# Nanobody mutations against an ascidian myelin P2-like protein

This site mixes greasy side chains with charged and polar ones across a helical segment and nearby loops. A binder has to cover the former without burying the latter unpaired. The target is a myelin P2-like protein from Ascidiacea, and the binder is a nanobody. All structures and binding effects here come from computation, not experiment.

Target sequence: MASPLFGKWKLEKSDNFDNYMKAVGVNIALRKMGAVVSSTSEISDVGGNKLRINTQSTFKSADVTFPLGEEFEEHTMDGRVTKTTIVWEGNDKLHQVQKWNDGKRICTLDWIYVDGGMDLRLECDGVVCVRHHSKC

Starting nanobody: QVQLVESGGGLVQPGRSLRLSCAASGYTISNAILAWYRQAPGKQRELVASIITERFIYYADSVKGRFTISRDNGKNTVYLQMNSLKPEDTAVYYCNVDNIQYWGQGTQVTVSS

Structure prediction before any mutation:
Amino acid sequence: MASPLFGKWKLEKSDNFDNYMKAVGVNIALRKMGAVVSSTSEISDVGGNKLRINTQSTFKSADVTFPLGEEFEEHTMDGRVTKTTIVWEGNDKLHQVQKWNDGKRICTLDWIYVDGGMDLRLECDGVVCVRHHSKC
Amino acid sequence: QVQLVESGGGLVQPGRSLRLSCAASGYTISNAILAWYRQAPGKQRELVASIITERFIYYADSVKGRFTISRDNGKNTVYLQMNSLKPEDTAVYYCNVDNIQYWGQGTQVTVSS
């Protein structure tokens, strides 16, 4: 049927998150908090070629409904305003591209179903972070 | 459009106090990440204090115990109370809202005898 990515995901572990945040430009105070934040993300199909990603965390919450394949304005938890596009790659991966600073800066986020969980792979300026999630 | 206007800087003697204000318009600061940075001549801009959340407040080691960051949501204003000022605190102080998004124009603080 739809995607194994649909459902609720709990963040369990992050690899290289501090270096990724540095590459984005996140200051040390916010990086220190980011290291201890717990979160859940719910990915759902809301019809009309749109998805919803609802992230609840001990820092901030984000509830975003967006059209697949169409650029939209995203307000990130770290304070950026980006022009963002999200597309399917197969039925088990969402590819997200964030552009900001007048298109001069680009980050990518891949939401990847893996057997037993979901990996969120973040990349900015060649710095890669993987945030591992379990189904909840 | 978002504007951040710093005020409260000036020339003061060592040991004295100043209170900086940053009034925001066009943007509500009540849930924003708030920060004060400073830049001394010939130095890189450094983070002085930040409210990440109500329960997560950061101070640089050089100002800890002397400076206090706060906000007044009703006035949409962020403050930096600076006590026991030292010549090393001389800098242009900048207000920052939402980490990397919005910046003020700065206010000069000079601590000199």

Numbering is sequential along each chain, not by an antibody scheme. Mutations are always in the nanobody, and each mutant is compared with the current lead, initially the starting design.

## Ile52→Tyr + Phe56→Met + Tyr58→Trp

In CDR2, Ile52 touches target Ala29, Leu30, Met33 and Phe59, Phe56 touches target Lys32 and Met33, and Tyr58 covers target Ile28 and Ala29. Predicted binding after these mutations is worse than that of the current lead. No reliable pose emerges, so contacts cannot explain the decline.

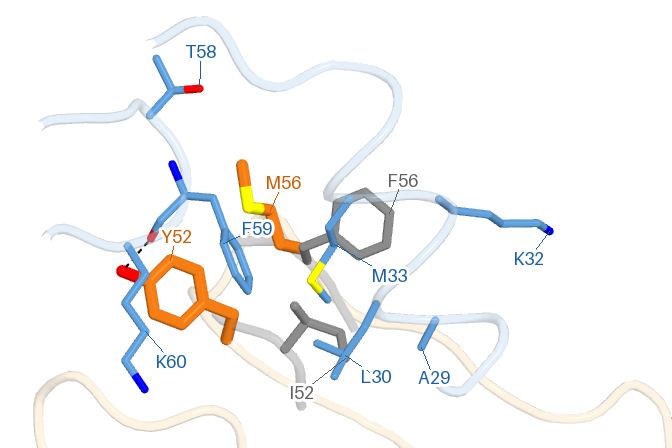
Ile52→Tyr and Phe56→Met near target Leu30, Met33 and Phe59, with old side chains gray, new ones orange and target residues blue. Only one of the repeated predictions is pictured each time, with dashes for its possible hydrogen bonds; the text goes by what most predictions agree on, which may be fewer bonds.

## Ser50→Gly + Phe56→Tyr + Ile100→Val

Ser50 grazes target Ala29, Phe56 lies against target Lys32 and Met33, and CDR3's Ile100 meets target Arg80. Applied together, the mutations are predicted to be highly detrimental. The binder's placement is uncertain, and none can be singled out.

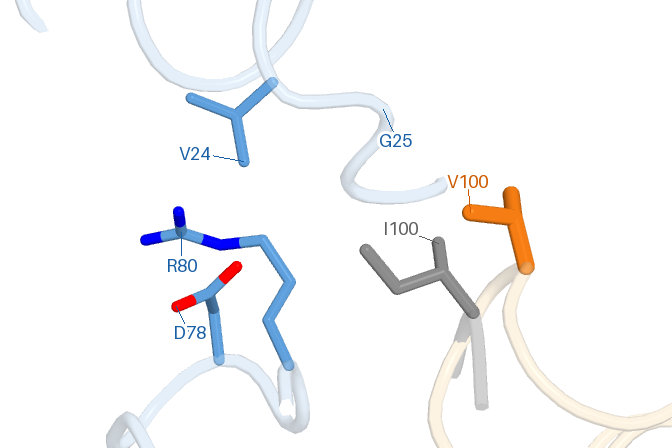
Ile100→Val with target Asp78 and Arg80.

## Ile52→Tyr + Tyr58→Trp

Ile52 and Tyr58 together cover target Ile28, Ala29, Leu30, Met33 and Phe59. For this mutant, predicted binding deteriorates. The pose is again unresolved, but the first mutant's decline evidently does not require Met56.

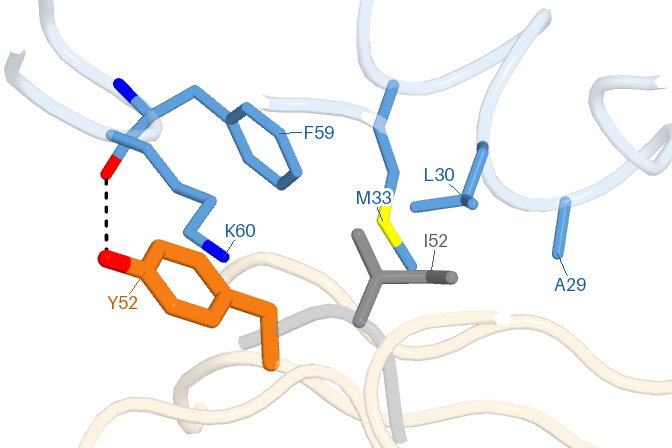
Ile52→Tyr with target Leu30, Met33 and Phe59.

## Ala35→Phe + Ile52→Tyr + Tyr58→Trp

The same CDR2 pair, over the target helix and Phe59, is joined by a mutation at CDR1's Ala35, which has no steady contact. The combination greatly improves predicted binding and becomes the current lead.

The pose shifts. Phe35 meets target Leu30, Tyr52 lies against target Phe59 and Lys60, and Trp58 spans target Ile28, Ala29 and Lys32. Only Phe35 distinguishes this mutant from the previous one, so it earns the credit in this background. Its ring probably fills space that alanine leaves empty beside the leucine.

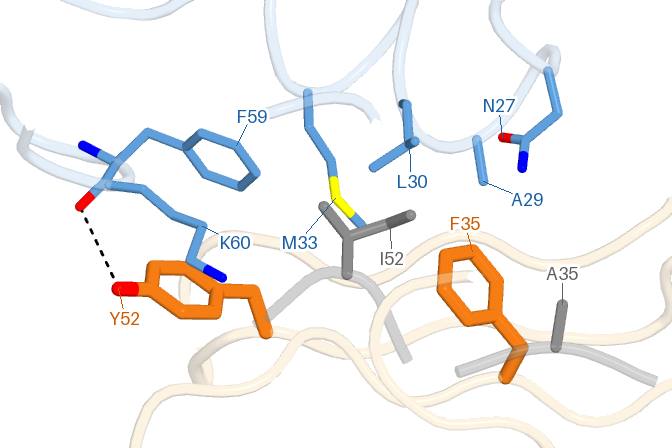
Ile52→Tyr and Ala35→Phe with target Leu30, Phe59 and Lys60.

## Ser50→Gly + Phe56→Val + Ile57→Tyr

Ser50 brushes target Ala29 and Met33, Phe56 now rests on target Met33, Thr58 and Phe59, and Ile57 grazes target Met33. Given these mutations, the binder is expected to bind much worse. Tyr57 reaches target Ala29 and Met33, but Gly50 and Val56 lose contact, and Asn31 loses its backbone hydrogen bond to target Lys60. Valine may be too short to span this patch.

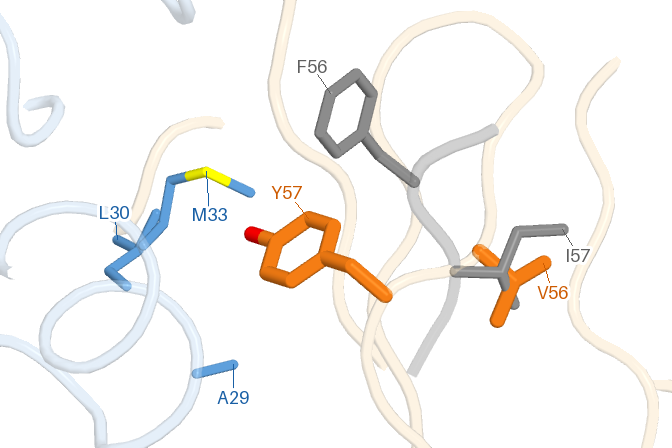
Phe56→Val and Ile57→Tyr with target Ala29, Leu30 and Met33, the old binder laid onto the new pose.

## Asn31→Asp + Ile33→Val

Two changes are made in CDR1, where Asn31 has a backbone hydrogen bond to target Lys60 and Ile33 touches target Leu30, Phe59 and Lys60. The computed outcome is an improvement, giving a new current lead.

Asp31 keeps the bond, while Val33 trades target Lys60 for Met33. A negative charge near the lysine and a compact side chain among hydrophobic neighbours could both help, but their effects are not separated.

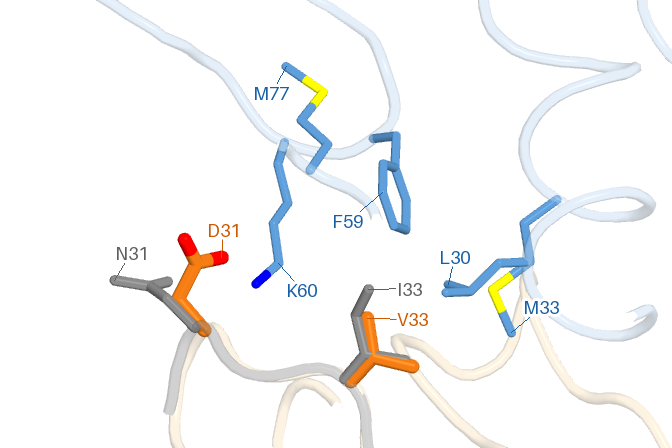
Ile33→Val and Asn31→Asp with target Leu30, Met33, Phe59 and Lys60.

## Asp31→Lys + Tyr52→Phe + Phe56→Arg

Asp31 bonds to target Lys60. In this lead, Tyr52 touches target Phe59 and Lys60 and hydrogen-bonds to the former's backbone, while Phe56 covers target Met33, Val36 and Thr58. The mutant's modelled binding is far worse than the current lead's.

Lys31 loses contact, Phe52 touches target Met33 and Phe59 without the hydrogen bond, and Arg56 only skims target Met33 and Val36. Positive charges plausibly suit neither the neighbourhood of a lysine nor a greasy patch.

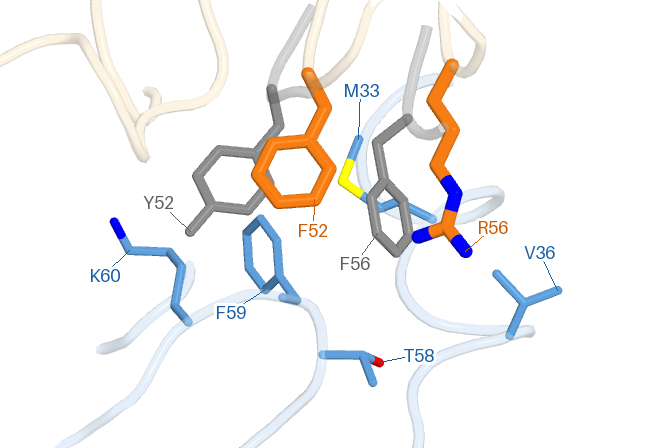
Tyr52→Phe and Phe56→Arg with target Met33, Val36, Phe59 and Lys60.

## Ser50→Trp + Phe56→Val + Asp98→Tyr

Ser50 skims target Ala29 and Met33, Phe56 covers target Met33, Val36 and Thr58, and CDR3's Asp98 forms a salt bridge with target Lys60. These mutations are predicted to be very harmful to binding. No dependable pose results. Tyrosine cannot supply the salt bridge, though added bulk at 50 or lost reach at 56 may matter too.

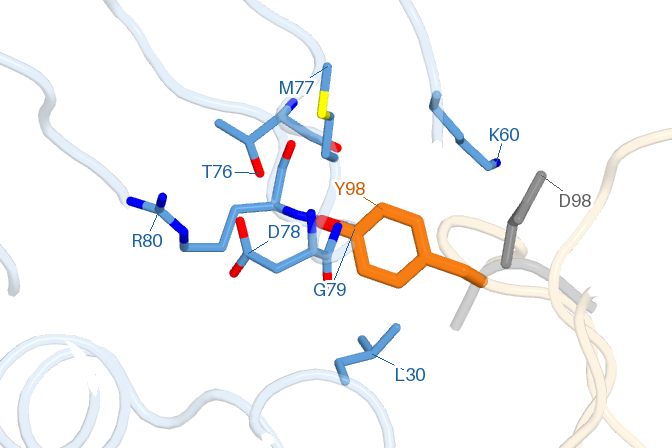
Asp98→Tyr with target Lys60, Asp78 and Gly79, the mutant laid onto the earlier design's pose.

## Val33→Asn + Tyr52→Trp

Val33 sits among target Leu30, Met33 and Phe59, and Tyr52 contacts target Phe59 and Lys60. For this mutant, binding is expected to deteriorate sharply. The model finds no convincing placement. A polar amide among greasy side chains could be costly, as could the larger ring.

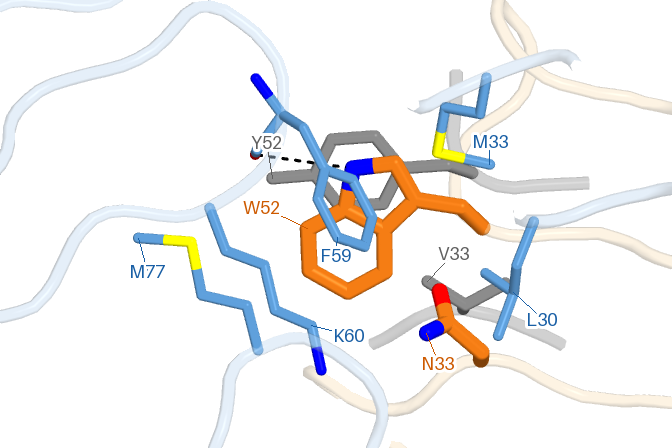
Tyr52→Trp and Val33→Asn with target Leu30, Met33, Phe59 and Lys60.

## Val33→Pro + Asp98→Asn

Val33 touches target Leu30, Met33 and Phe59, while Asp98 pairs with target Lys60. The mutations severely weaken predicted binding.

The binder shifts, bringing Pro33 against target Leu30, Asp78 and Gly79. Asn98 hydrogen-bonds to the target's Gly79 backbone, and Tyr52 switches its bond from target Phe59 to Met77. These bonds apparently cannot offset the lost salt bridge or any distortion from proline.

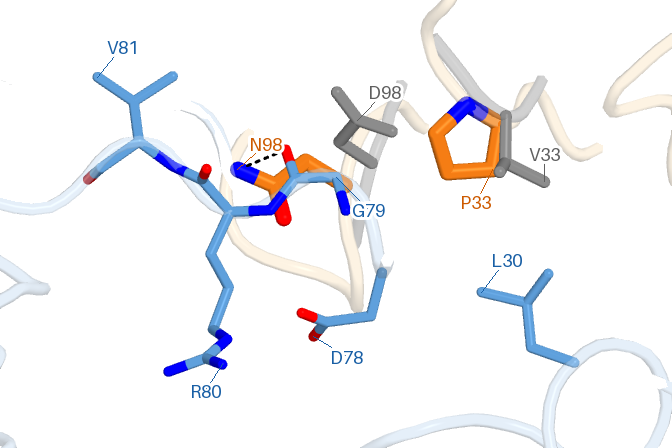
Val33→Pro and Asp98→Asn with target Leu30, Asp78 and Gly79, the old binder laid onto the new pose.

## Thr53→Asn + Phe56→Met + Asn99→Phe

Thr53 has no steady contact in this lead, Phe56 covers target Met33, Val36 and Thr58, and CDR3's Asn99 only brushes target Asn27, Leu30, Asp78 and Gly79. With these mutations the binder is predicted to bind better, and this mutant becomes the current lead.

Asn53 grazes target Thr58, Met56 reaches target Met33, Val37, Thr58 and Phe59, and Phe99 settles against target Leu30, Asp78 and Gly79. Val33 loses target Phe59. Flexible methionine may follow the surface more closely, and the new ring may bury more of the leucine, but neither is tested alone.

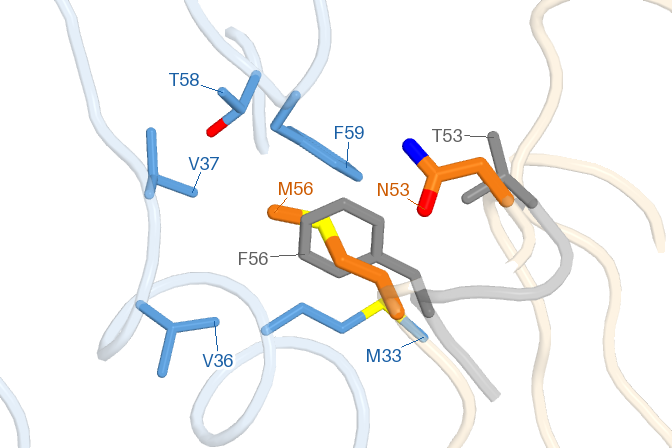
Phe56→Met and Thr53→Asn with target Met33, Val37, Thr58 and Phe59.

## Val33→Phe + Phe99→Asn

Two residues that share target Leu30 are changed: Val33, which also touches target Met33, and Phe99, which also touches target Asp78 and Gly79. The predicted outcome is a steep decline, with no trustworthy pose. Earlier leads accommodate Asn99, so crowding by Phe33 is a reasonable suspect, alongside the loss of the ring at 99.

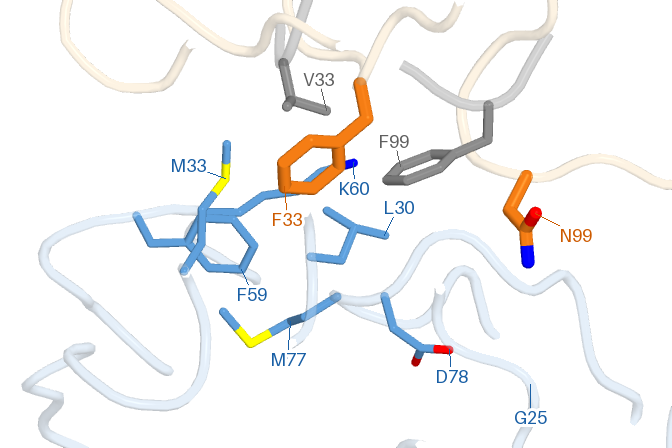
Val33→Phe and Phe99→Asn with target Leu30, Met33 and Asp78.

## Asp31→Gly + Asn53→Leu

Asp31 makes its backbone hydrogen bond to target Lys60, and Asn53 lightly touches target Thr58. Computed binding after these mutations falls far below the current lead's. Gly31 keeps the bond and Leu53 makes no steady contact, so the contacts explain little. Lost charge or a floppier CDR1 might contribute.

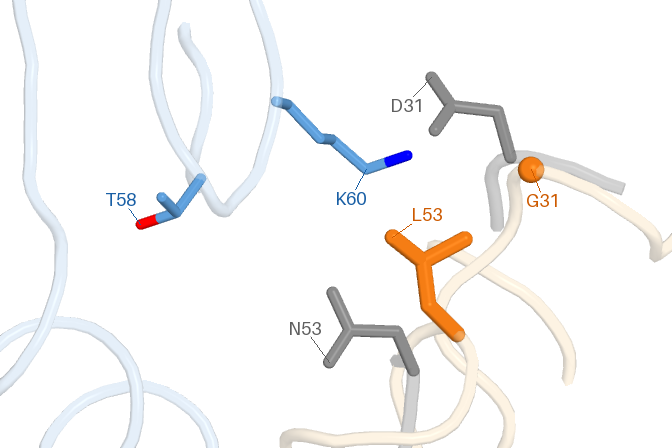
Asp31→Gly and Asn53→Leu with target Thr58 and Lys60.

## Tyr52→Trp + Asn53→Leu + Phe99→Ser

Tyr52 rests on target Phe59 and Lys60, Asn53 grazes target Thr58, and Phe99 covers target Leu30, Asp78 and Gly79. This set is predicted to be strongly detrimental. Trp52 retains only target Phe59, Leu53 loses contact, and Ser99 makes only glancing contacts. Met56 also leaves target Val37 and Thr58, suggesting looser packing across both loops.

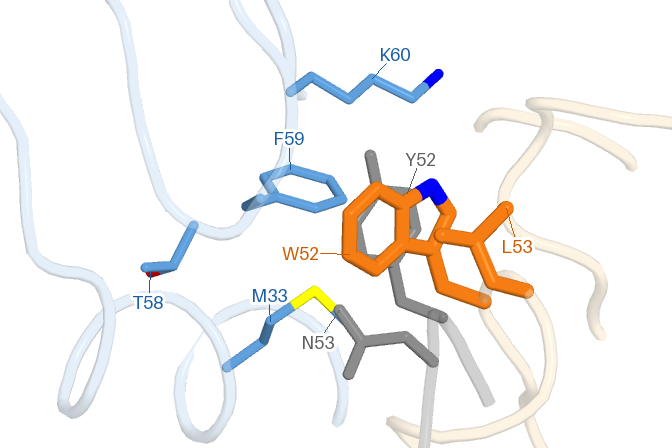
Tyr52→Trp and Asn53→Leu with target Thr58, Phe59 and Lys60.

## Phe35→Trp + Tyr52→Arg + Phe99→Val

Phe35 and Phe99 both meet target Leu30, while Tyr52 lies against target Phe59 and Lys60. For this mutant, modelled binding worsens greatly. The pose is uncertain. Arginine may be repelled by the lysine, and resizing both side chains beside the leucine may spoil the fit.

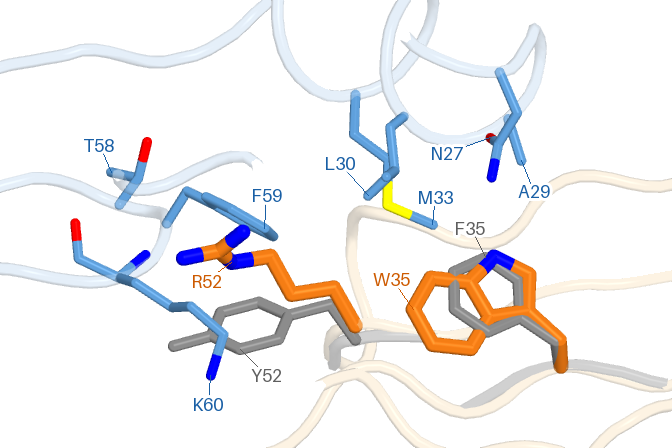
Tyr52→Arg and Phe35→Trp with target Leu30, Phe59 and Lys60, the mutant laid onto the earlier design's pose.

## Val33→Ile + Phe35→Ala

Val33 touches target Leu30 and Met33, and Phe35 touches the same leucine. Restoring the starting residues greatly weakens predicted binding. Ile33 contacts target Leu30, Phe59 and Lys60, while Ala35 has no steady partner. Since an earlier lead accommodates Ile33, the missing ring is the likelier cause.

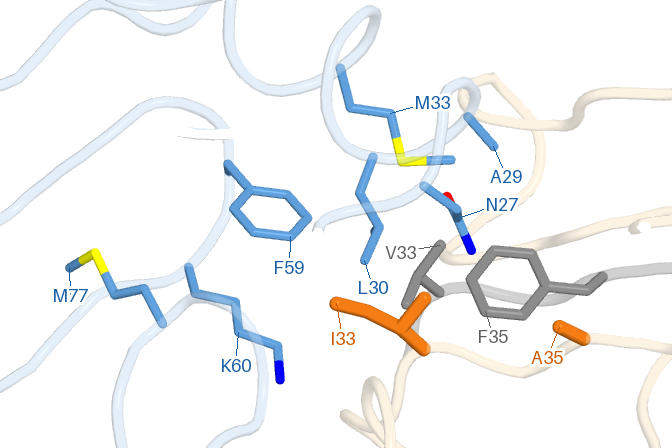
Val33→Ile and Phe35→Ala with target Leu30, Met33, Phe59 and Lys60.

## The resulting design

The best design carries Asn31→Asp + Ile33→Val + Ala35→Phe + Ile52→Tyr + Thr53→Asn + Phe56→Met + Tyr58→Trp + Asn99→Phe. It is predicted to bind far better than the start, with a confidently modelled interface.

Final nanobody: QVQLVESGGGLVQPGRSLRLSCAASGYTISDAVLFWYRQAPGKQRELVASIYNERMIWYADSVKGRFTISRDNGKNTVYLQMNSLKPEDTAVYYCNVDFIQYWGQGTQVTVSS

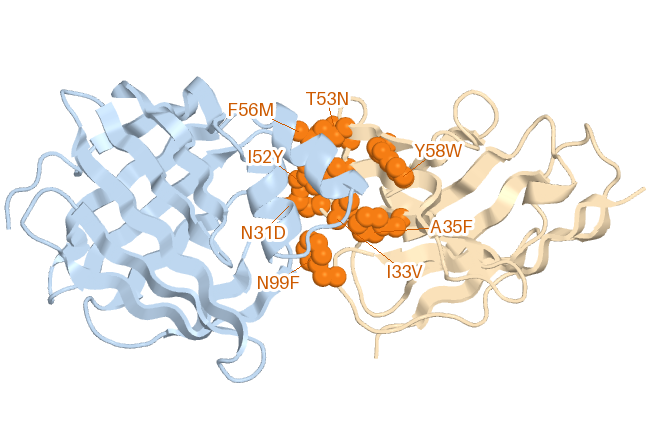
The whole final complex, with the target pale blue, the binder pale orange and side chains that differ from the start as orange spheres.

## What this target wants

The predictions favor surrounding target Leu30 with hydrophobic side chains: a compact valine at binder position 33 and phenylalanines at 35 and 99. Phe35 has the clearest support, while the other preferences rest on combined mutations.

In CDR2, they favor Tyr52 against target Phe59 and Lys60, a long nonpolar residue at 56 across target Met33 and its neighbours, and Trp58 over target Ile28, Ala29 and Lys32. The Tyr52 and Trp58 pair comes out ahead only with Phe35 present. Target Lys60 is best served by a salt bridge from Asp98 and a backbone hydrogen bond from Asp31.

The predictions disfavor combinations that put positive charge at 31, 52 or 56, remove the charge at 98, shrink 35 or 99, or shorten 56 to valine. The same caution applies to asparagine, proline or phenylalanine at 33, glycine or tryptophan at 50, tryptophan at 52 and leucine at 53.